The target is Centrin-2 from Echinostomatoidea, possibly a single domain of it: MRIDDLTENDIKQIRKSFKLFEESNDGYINTSNLGNALRWLKLIPSEAEIGALREALDPNNTGRLTWDRFLVAAAEIWFATPQQLNSHLWHAFIVFDPDLKGVIPADVMKEILLTYGTEPIPEKEADKLIKKFLNPYHQVEYSFMINMLTR

The starting nanobody, numbered sequentially along its chain: QVQLVESGGGSVQAGGSLRLSCAASGKTSSINLVGWFRQAPGKEREGVAALNTFDRSTYYADSVKGRFTVSLDNAKNTVYLQMNSLKPEDTALYYCAAWVLGEFPPPGTGGFSYWGQGTQVTVSA

Folding the sequences together gives this model.
């Protein structure tokens, strides 16, 4: 079980998200908030992953998820998200680098950062990240960016 | 923490084939992506191919697409670069490098934390 691979600190973080989204303080979060609760943890589930988790963990469409069910969902995305994000980011950037130079134009990088996923990073954060890895030719060394964004 | 050793270089005639090996040792479970790079005399180092060790996705420079194939033998912790239909312009010192999630090596490394010492490939007309 993926839950068995979580540390106590991981579980504490996951519980913080559960408590934040437990609107009525009744032991449940609304299933419609599953994606937001996972994203609060800095996880990046796809819409397909969220849909699959909702079908598996709320099959009767009650609209409610217990702590135990949320923990299962979080654990699944916890171990998948860094690797999947890493893979998605490599693919997203490398298509703009057909000669494998390791750089892409800064304006292309900014557009990707502002539109990537369902909750893109804020523009000011994108500008800070780009500035950090920008070369004199207005290109970004995207392998460093991927590492920053994955963790 | 990770050591990379390339092997399999050599001399071949144009149209020939070679297979390079990149054997990894140490904390190999931390490697997320392996890249193959090459550098010809008087030229800048360039990317050739890459492999994501998690999902096995592969990437190729346009100059080698259709001719080179990268693969992973997980049991041996070895990444291979199969080079077919070799051309004189493929002549270079070939390096493998490992990108490790969570490591931020210095500029000039391309973000890859660990590098091999290289293996020479020479393609005669």
């Amino acid at each position: 079980m993926r839950i068995d691979d979580l540390t106590e600190n991981d579980i504490k973080q996951i519980r913080k998200s559960f408590k934040l989204f437990e609107e009525s303080n009744d032991g449940y979060i609304n299933t419609s908030n599953l994606g937001n609760a996972l994203r609060w943890l800095k996880l990046i589930p796809s819409e397909a992953e969220i849909g699959a988790l909702r079908e598996a963990l709320d099959p009767n469409n009650t609209g409610r998820l217990t702590w135990d069910r949320f923990l299962v969902a979080a654990a699944e995305i916890w171990f998948a998200t860094p690797q999947q994000l890493n893979s998605h980011l490599w693919h997203a950037f490398i298509v703009f680098d057909p000669d494998l130079k390791g750089v892409i134009p800064a304006d292309v990088m900014k557009e990707i950062l502002l539109t990537y996923g369902t909750e893109p990073i804020p523009e000011k954060e994108a500008d800070k990240l780009i500035k950090k890895f920008l070369n004199p030719y207005h290109q970004v060394e995207y392998s460093f960016m991927i590492n920053m964004l994955t963790r | 923490q990770v050591q990379l050793v390339e092997s399999g270089g050599g001399s071949v005639q144009a149209g020939g084939s070679l297979r390079l090996s990149c054997a990894a040792s140490g904390k190999t479970s931390s490697i997320n992506l392996v890249g193959w790079f090459r550098q010809a005399p008087g030229k800048e180092r360039e990317g050739v191919a890459a492999l994501n060790t998690f999902d096995r996705s592969t990437y190729y420079a346009d100059s080698v697409k259709g001719r080179f194939t990268v693969s992973l033998d997980n049991a041996k912790n070895t990444v291979y670069l199969q080079m077919n239909s070799l051309k004189p312009e493929d002549t270079a010192l070939y390096y493998c490098a490992a990108w490790v999630l969570g490591e931020f090596p210095p500029p000039g490394t391309g973000g890859f934390s660990y590098w091999g010492q290289g293996t020479q490939v020479t393609v005669s007309a």

All structures and outcomes here are computed predictions, unverified by measurement.

The first round puts threonine in place of binder Phe54, valine in place of Tyr59 and tyrosine in place of Pro105, which together are predicted to hinder binding. In CDR2, Thr54 only grazes target Gln83, where the phenyl ring rested, while Val59 keeps target Ile94 and adds Trp90 and Leu100. In CDR3, Tyr105 gains a hydrogen bond to the backbone of target Phe144, but nearby binder Gly102 loses its bond to target Asn147. The new contacts apparently fail to repay the losses, and the starting design remains the reference, the best design so far.

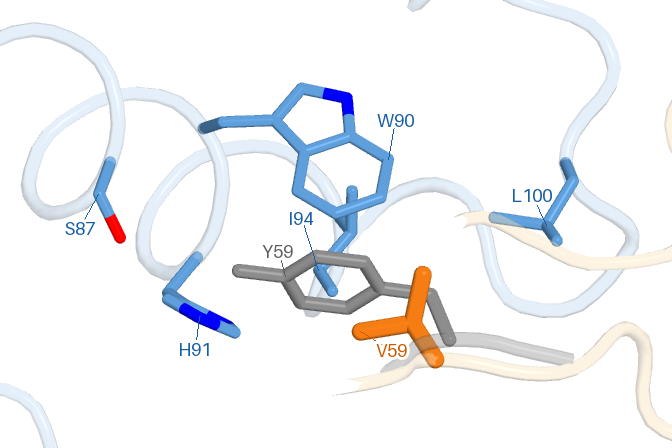
Valine (orange) in place of binder Tyr59 (gray), with target residues including Trp90, Ile94 and Leu100 in blue. Each close-up shows one of several predicted models, with close polar atoms joined by dashes; a bond that most other predictions lack is treated as absent in the text.

With asparagine in place of binder Phe54, glutamine in place of both Leu101 and Gly110, and methionine in place of Gly111, the target is expected to be engaged far worse than by the reference. Phe54 and Leu101 had rested on target Gln83 and Thr150, and the Gly110 backbone had bonded to target Ser143. The variant cannot be placed reliably, so no one swap can be blamed.

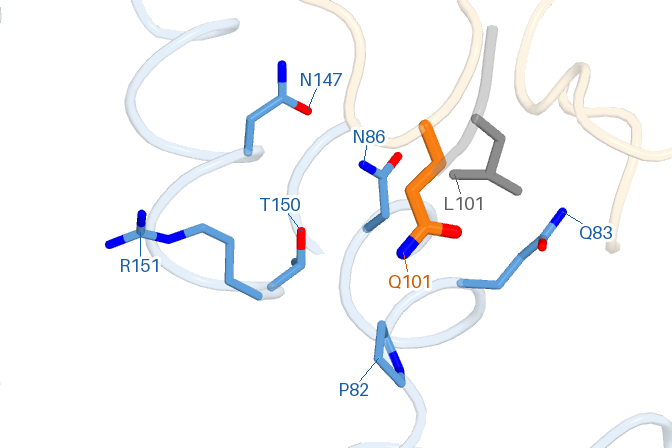
Glutamine in place of binder Leu101, shown with target Asn86, Asn147 and Thr150.

The predicted binding call for glutamine in place of binder Leu101, on its own, is a gain. Leucine merely lies against target Thr150, whereas glutamine keeps that contact and hydrogen-bonds to both the threonine's side chain and its backbone. An amide seems to suit this polar spot better than a hydrocarbon, which suggests that the previous loss involved the other swaps. Gln101 enters the reference.

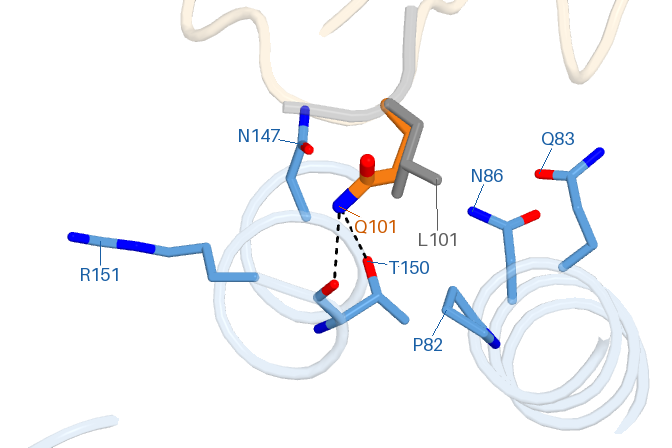
Glutamine in place of binder Leu101, with target Asn147, Thr150 and Arg151.

Round four, with glycine in place of binder Ala50 and arginine in place of both Tyr59 and Val100, is computed to give a far worse binder. Ala50 had no lasting contact, Tyr59 lay against target His91 and Ile94, and the Val100 backbone bonded to target Asn147. A charge may be unwelcome beside nonpolar Ile94, but no dependable complex emerges to test that idea.

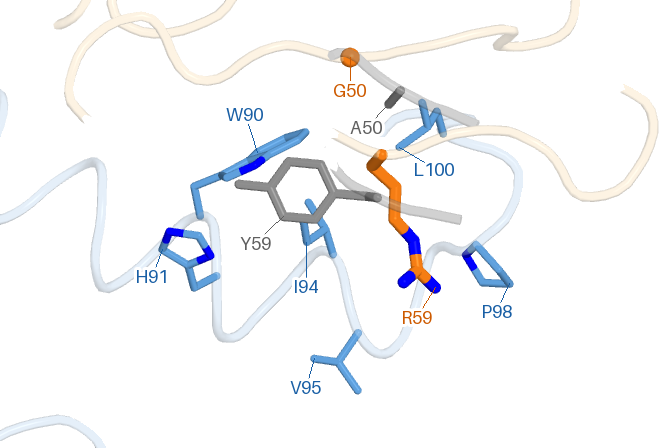
Arginine in place of binder Tyr59 and glycine in place of Ala50, with target Trp90, His91 and Ile94.

For this binder, leucine in place of both Ala50 and Pro105, glycine in place of Asn52 and lysine in place of Tyr59 greatly hinder modelled binding. The swaps remove the amide that bonds to target Ser87 and the rings that meet target His91, Ile94 and Phe144. The variant's position is again uncertain, leaving the cause unresolved, and the reference stands.

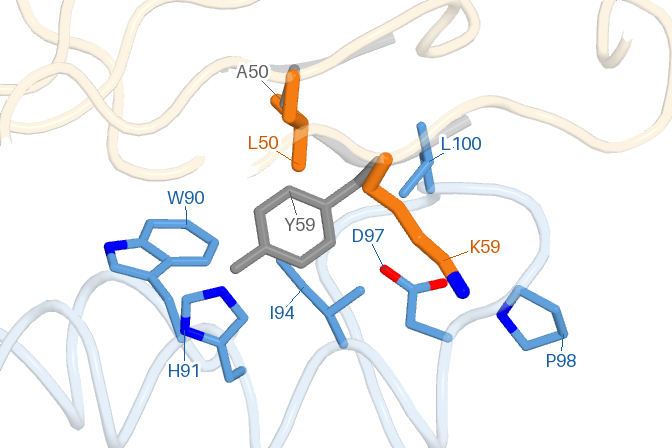
Lysine in place of binder Tyr59 and leucine in place of Ala50, with target His91, Ile94 and Leu100.

With isoleucine in place of binder Val100, leucine in place of Phe104 and aspartate in place of Pro106, predicted engagement falls far below the reference. Phe104 spans target Asn147, Met148 and Arg151, while leucine reaches only Met148. Ile100 loses the backbone bond to target Asn147, and Asp106, like the proline, hardly meets target Phe144. Framework bonds to target Pro98 and Leu100 also vanish, so changes in CDR3 may shift how the whole nanobody sits.

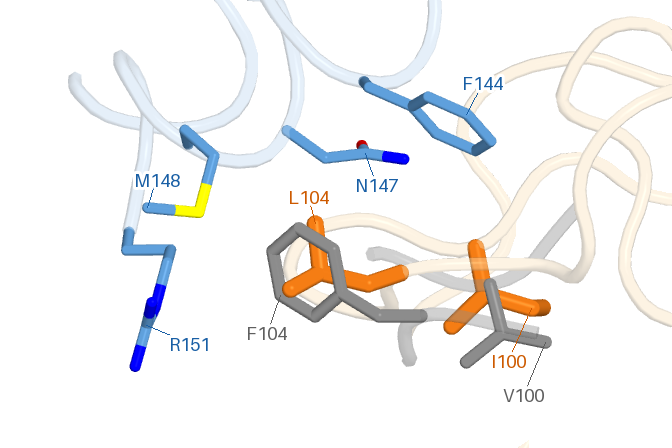
Leucine in place of binder Phe104 and isoleucine in place of Val100, with target Asn147, Met148 and Arg151.

The computed call for aspartate in place of binder Asn32 and tryptophan in place of both Phe54 and Gln101 is a loss. Positions 32 and 54 keep much the same contacts. Trp101 reaches target Pro82, Asn86 and Arg151 and still bonds to Thr150, though no longer to its backbone, while the framework loses contacts with target Asp99 and Leu100. Covering more surface locally need not improve the whole interface.

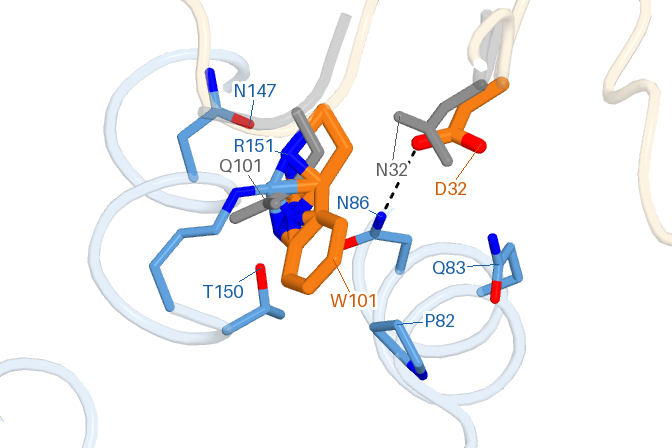
Tryptophan in place of binder Gln101 and aspartate in place of Asn32, with target Pro82, Asn86 and Thr150.

Round eight brings methionine in place of binder Leu33, glycine in place of Arg56 and tyrosine in place of Phe104, and the prediction is a better binder. Met33 in CDR1 rests on target Trp90 as leucine did, and position 56 has no stable partner either way. Tyr104 keeps only target Asn147, while binder Gln101 gains a bond to that residue's backbone and binder Val100 loses its own bond to it. These contacts do not clearly explain the gain. All three swaps are carried forward.

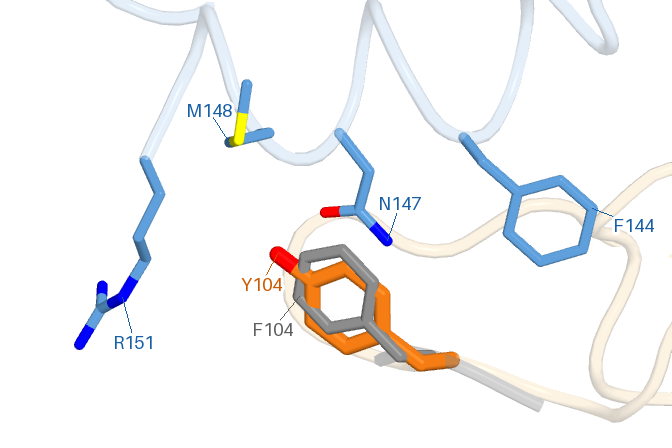
Tyrosine in place of binder Phe104, with target Phe144, Asn147 and Met148.

Threonine in place of binder Tyr104, tried alone, is predicted to hinder binding severely. The short side chain touches target Phe144 instead of Asn147, and framework residues Ala61 and Asp62 lose contacts with the target loop from Pro98 to Leu100. Because the swap is isolated, it shows that position 104 matters, probably because a broad ring helps seat CDR3 against the target helix. Tyrosine stays.

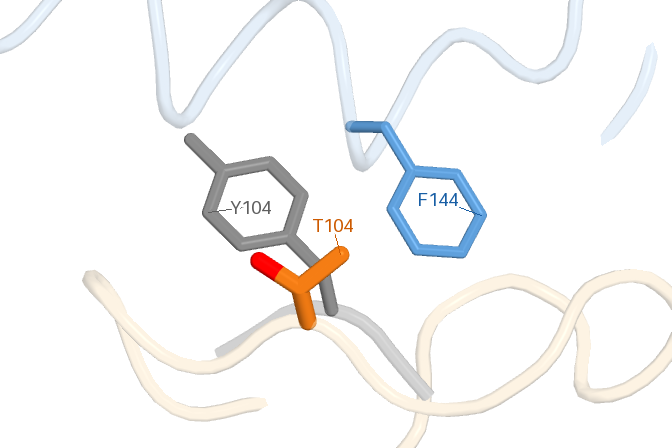
Threonine in place of binder Tyr104 beside target Phe144, with the old binder laid onto the new pose.

With lysine in place of binder Gly111, modelled engagement is worse than for the reference. Glycine only brushes target Ser143 and Phe144, whereas lysine lies against target Gly102 and Glu141, without forming a salt bridge. Its backbone bonds to target Ser143, but binder Gly110 loses its bond there. This stretch of CDR3 may depend on glycine's conformational freedom.

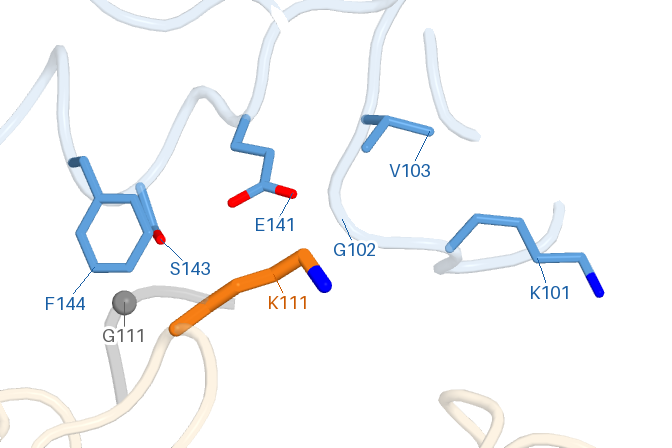
Lysine in place of binder Gly111, with target Gly102, Glu141 and Ser143 and the old binder laid onto the new pose.

The predicted call for aspartate in place of binder Asn32, leucine in place of Met33, glycine in place of Pro105 and serine in place of Thr109 is a large loss. Asp32 stays against target Asn86 but drops the hydrogen bond to Gln83, perhaps because a carboxylate lacks the amide's donor. Leu33 still meets target Trp90, although binder Phe112 leaves it. Positions 105 and 109 had little contact to lose. None of the swaps is kept.

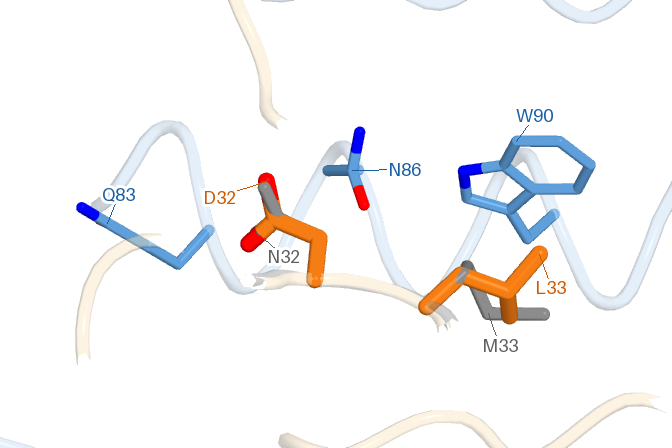
Aspartate in place of binder Asn32 and leucine in place of Met33, with target Gln83, Asn86 and Trp90 and the old binder laid onto the new pose.

Round twelve, with valine in place of binder Glu103, glycine in place of Pro105, arginine in place of Pro107 and tyrosine in place of Phe112, is expected to give a better binder. Pro107 scarcely reaches target Glu141, but arginine forms a salt bridge with it, lies along target Phe144 and bonds to the backbones of Phe133 and Leu134. The backbone of binder Gly108 also gains a bond to Glu141. The other swapped positions keep their contacts, making Arg107 the likeliest contributor, though it is not tested alone. All four join the reference.

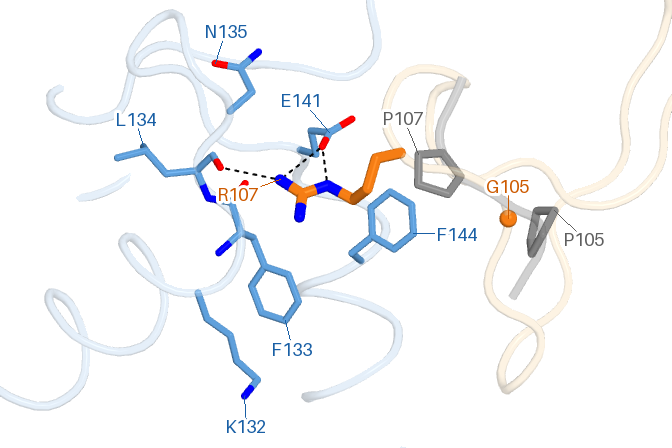
Arginine in place of binder Pro107 and glycine in place of Pro105, with target Phe133, Leu134, Glu141 and Phe144.

For this binder, phenylalanine in place of Tyr59, tryptophan in place of Tyr104 and proline in place of Gly110 help predicted binding. Phe59 gives up a hydrogen bond to target His91 but still rests on it and Ile94, and binder Asp55 and Ser57 now bond to that histidine. The larger ring of Trp104 adds target Met148 to Phe144 and Asn147. Pro110 preserves the backbone bond to target Ser143 and may stiffen the loop. The three swaps go forward together.

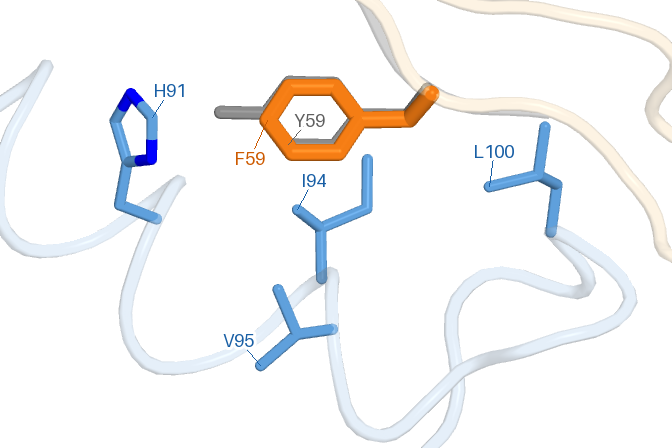
Phenylalanine in place of binder Tyr59, with target His91 and Ile94.

With tryptophan in place of binder Phe54, tyrosine in place of Trp104 and proline in place of Arg107, the target is predicted to be engaged far worse than by the reference. Trp54 keeps target Gln83 but loses Gln84 and Ser87, and Tyr104 gives up target Met148. Proline has neither arginine's reach nor its charge, and the links to target Phe133, Glu141 and Phe144 from that position disappear.

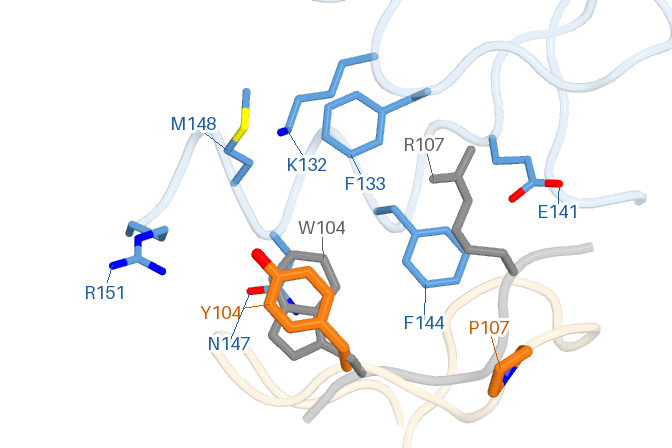
Tyrosine in place of binder Trp104 and proline in place of Arg107, with target Phe133, Glu141, Phe144 and Met148.

The computed call for glutamine in place of binder Asn32, alanine in place of Ser57 and leucine in place of Gly102 is a large loss. In the reference these residues meet target Asn86, His91 and Asn147, respectively. Alanine lacks serine's hydrogen-bonding hydroxyl, and leucine might crowd a close backbone approach, but without a trustworthy model of the complex both ideas are conjecture.

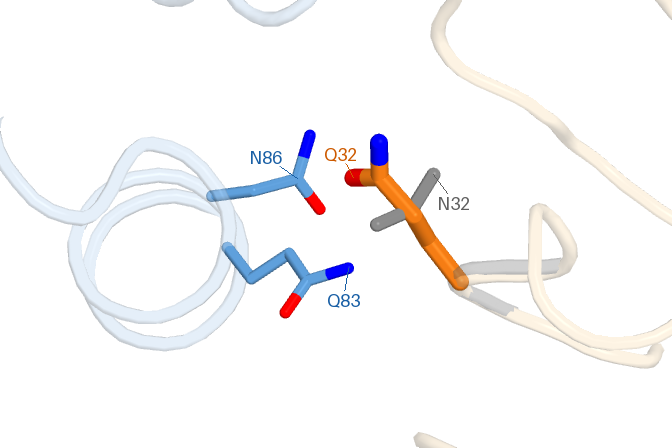
Glutamine in place of binder Asn32 near target Gln83 and Asn86, with the variant laid onto the earlier design's pose.

Round sixteen puts tryptophan in place of binder Phe54, tyrosine in place of Phe59 and proline in place of Arg107, and the prediction is a far worse binder. This time Trp54 keeps the phenylalanine's partners and adds target Ala80, while Tyr59 regains its bond to target His91. Pro107 again forfeits the salt bridge to target Glu141. That points toward the arginine's importance, although both rounds that remove it also introduce Trp54.

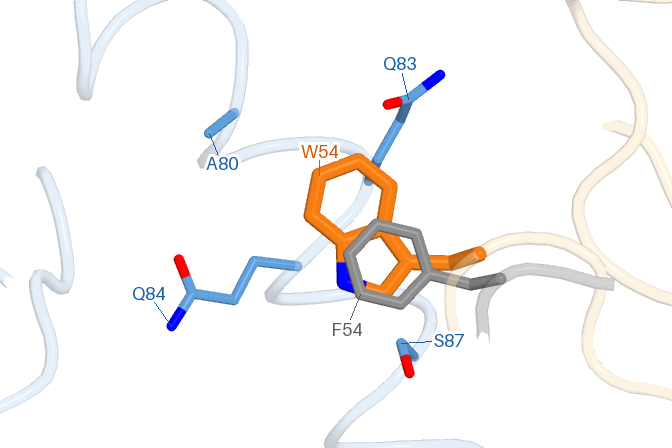
Tryptophan in place of binder Phe54, with target Ala80, Gln83, Gln84 and Ser87.

The best design is the reference from round thirteen, predicted to bind far better than the start, with a confidently modelled interface. It carries Met33, Gly56, Phe59, Gln101, Val103, Trp104, Gly105, Arg107, Pro110 and Tyr112.

Its sequence is: QVQLVESGGGSVQAGGSLRLSCAASGKTSSINMVGWFRQAPGKEREGVAALNTFDGSTFYADSVKGRFTVSLDNAKNTVYLQMNSLKPEDTALYYCAAWVQGVWGPRGTPGYSYWGQGTQVTVSA

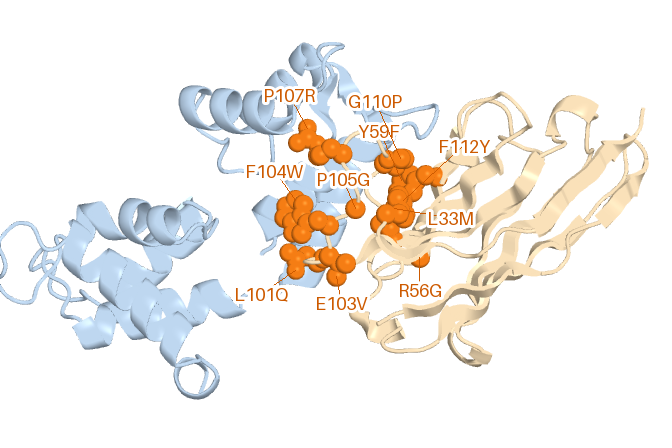
The whole final complex, with the target pale blue, the binder pale orange and the side chains that differ from the start as orange spheres.

The predictions favor a CDR3 that combines polar and aromatic contacts along the target from Glu141 to Thr150. The firmest evidence, from single swaps, supports glutamine at binder position 101 to bond with target Thr150, a large aromatic at 104 beside target Asn147, and glycine over lysine at 111. Grouped swaps suggest a long, positive side chain at 107 to pair with target Glu141. The backbone at binder positions 102, 103, 108 and 110 supplies further hydrogen bonds.

On the target helix from Gln83 to Ile94, the favored design surrounds Trp90 with binder Met33, Trp99 and Tyr112. It keeps phenyl rings at binder positions 54 and 59, and small polar groups at 52, 55 and 57 for target Ser87 and His91.

The predictions disfavor small or aliphatic residues at binder position 104 and, less certainly, nonaromatic residues at 59, aspartate at 32, replacement of Phe54 and a return to proline at 107. They also tend to disfavor swaps that add local contacts while loosening the framework's hold on the target loop from Pro98 to Leu100.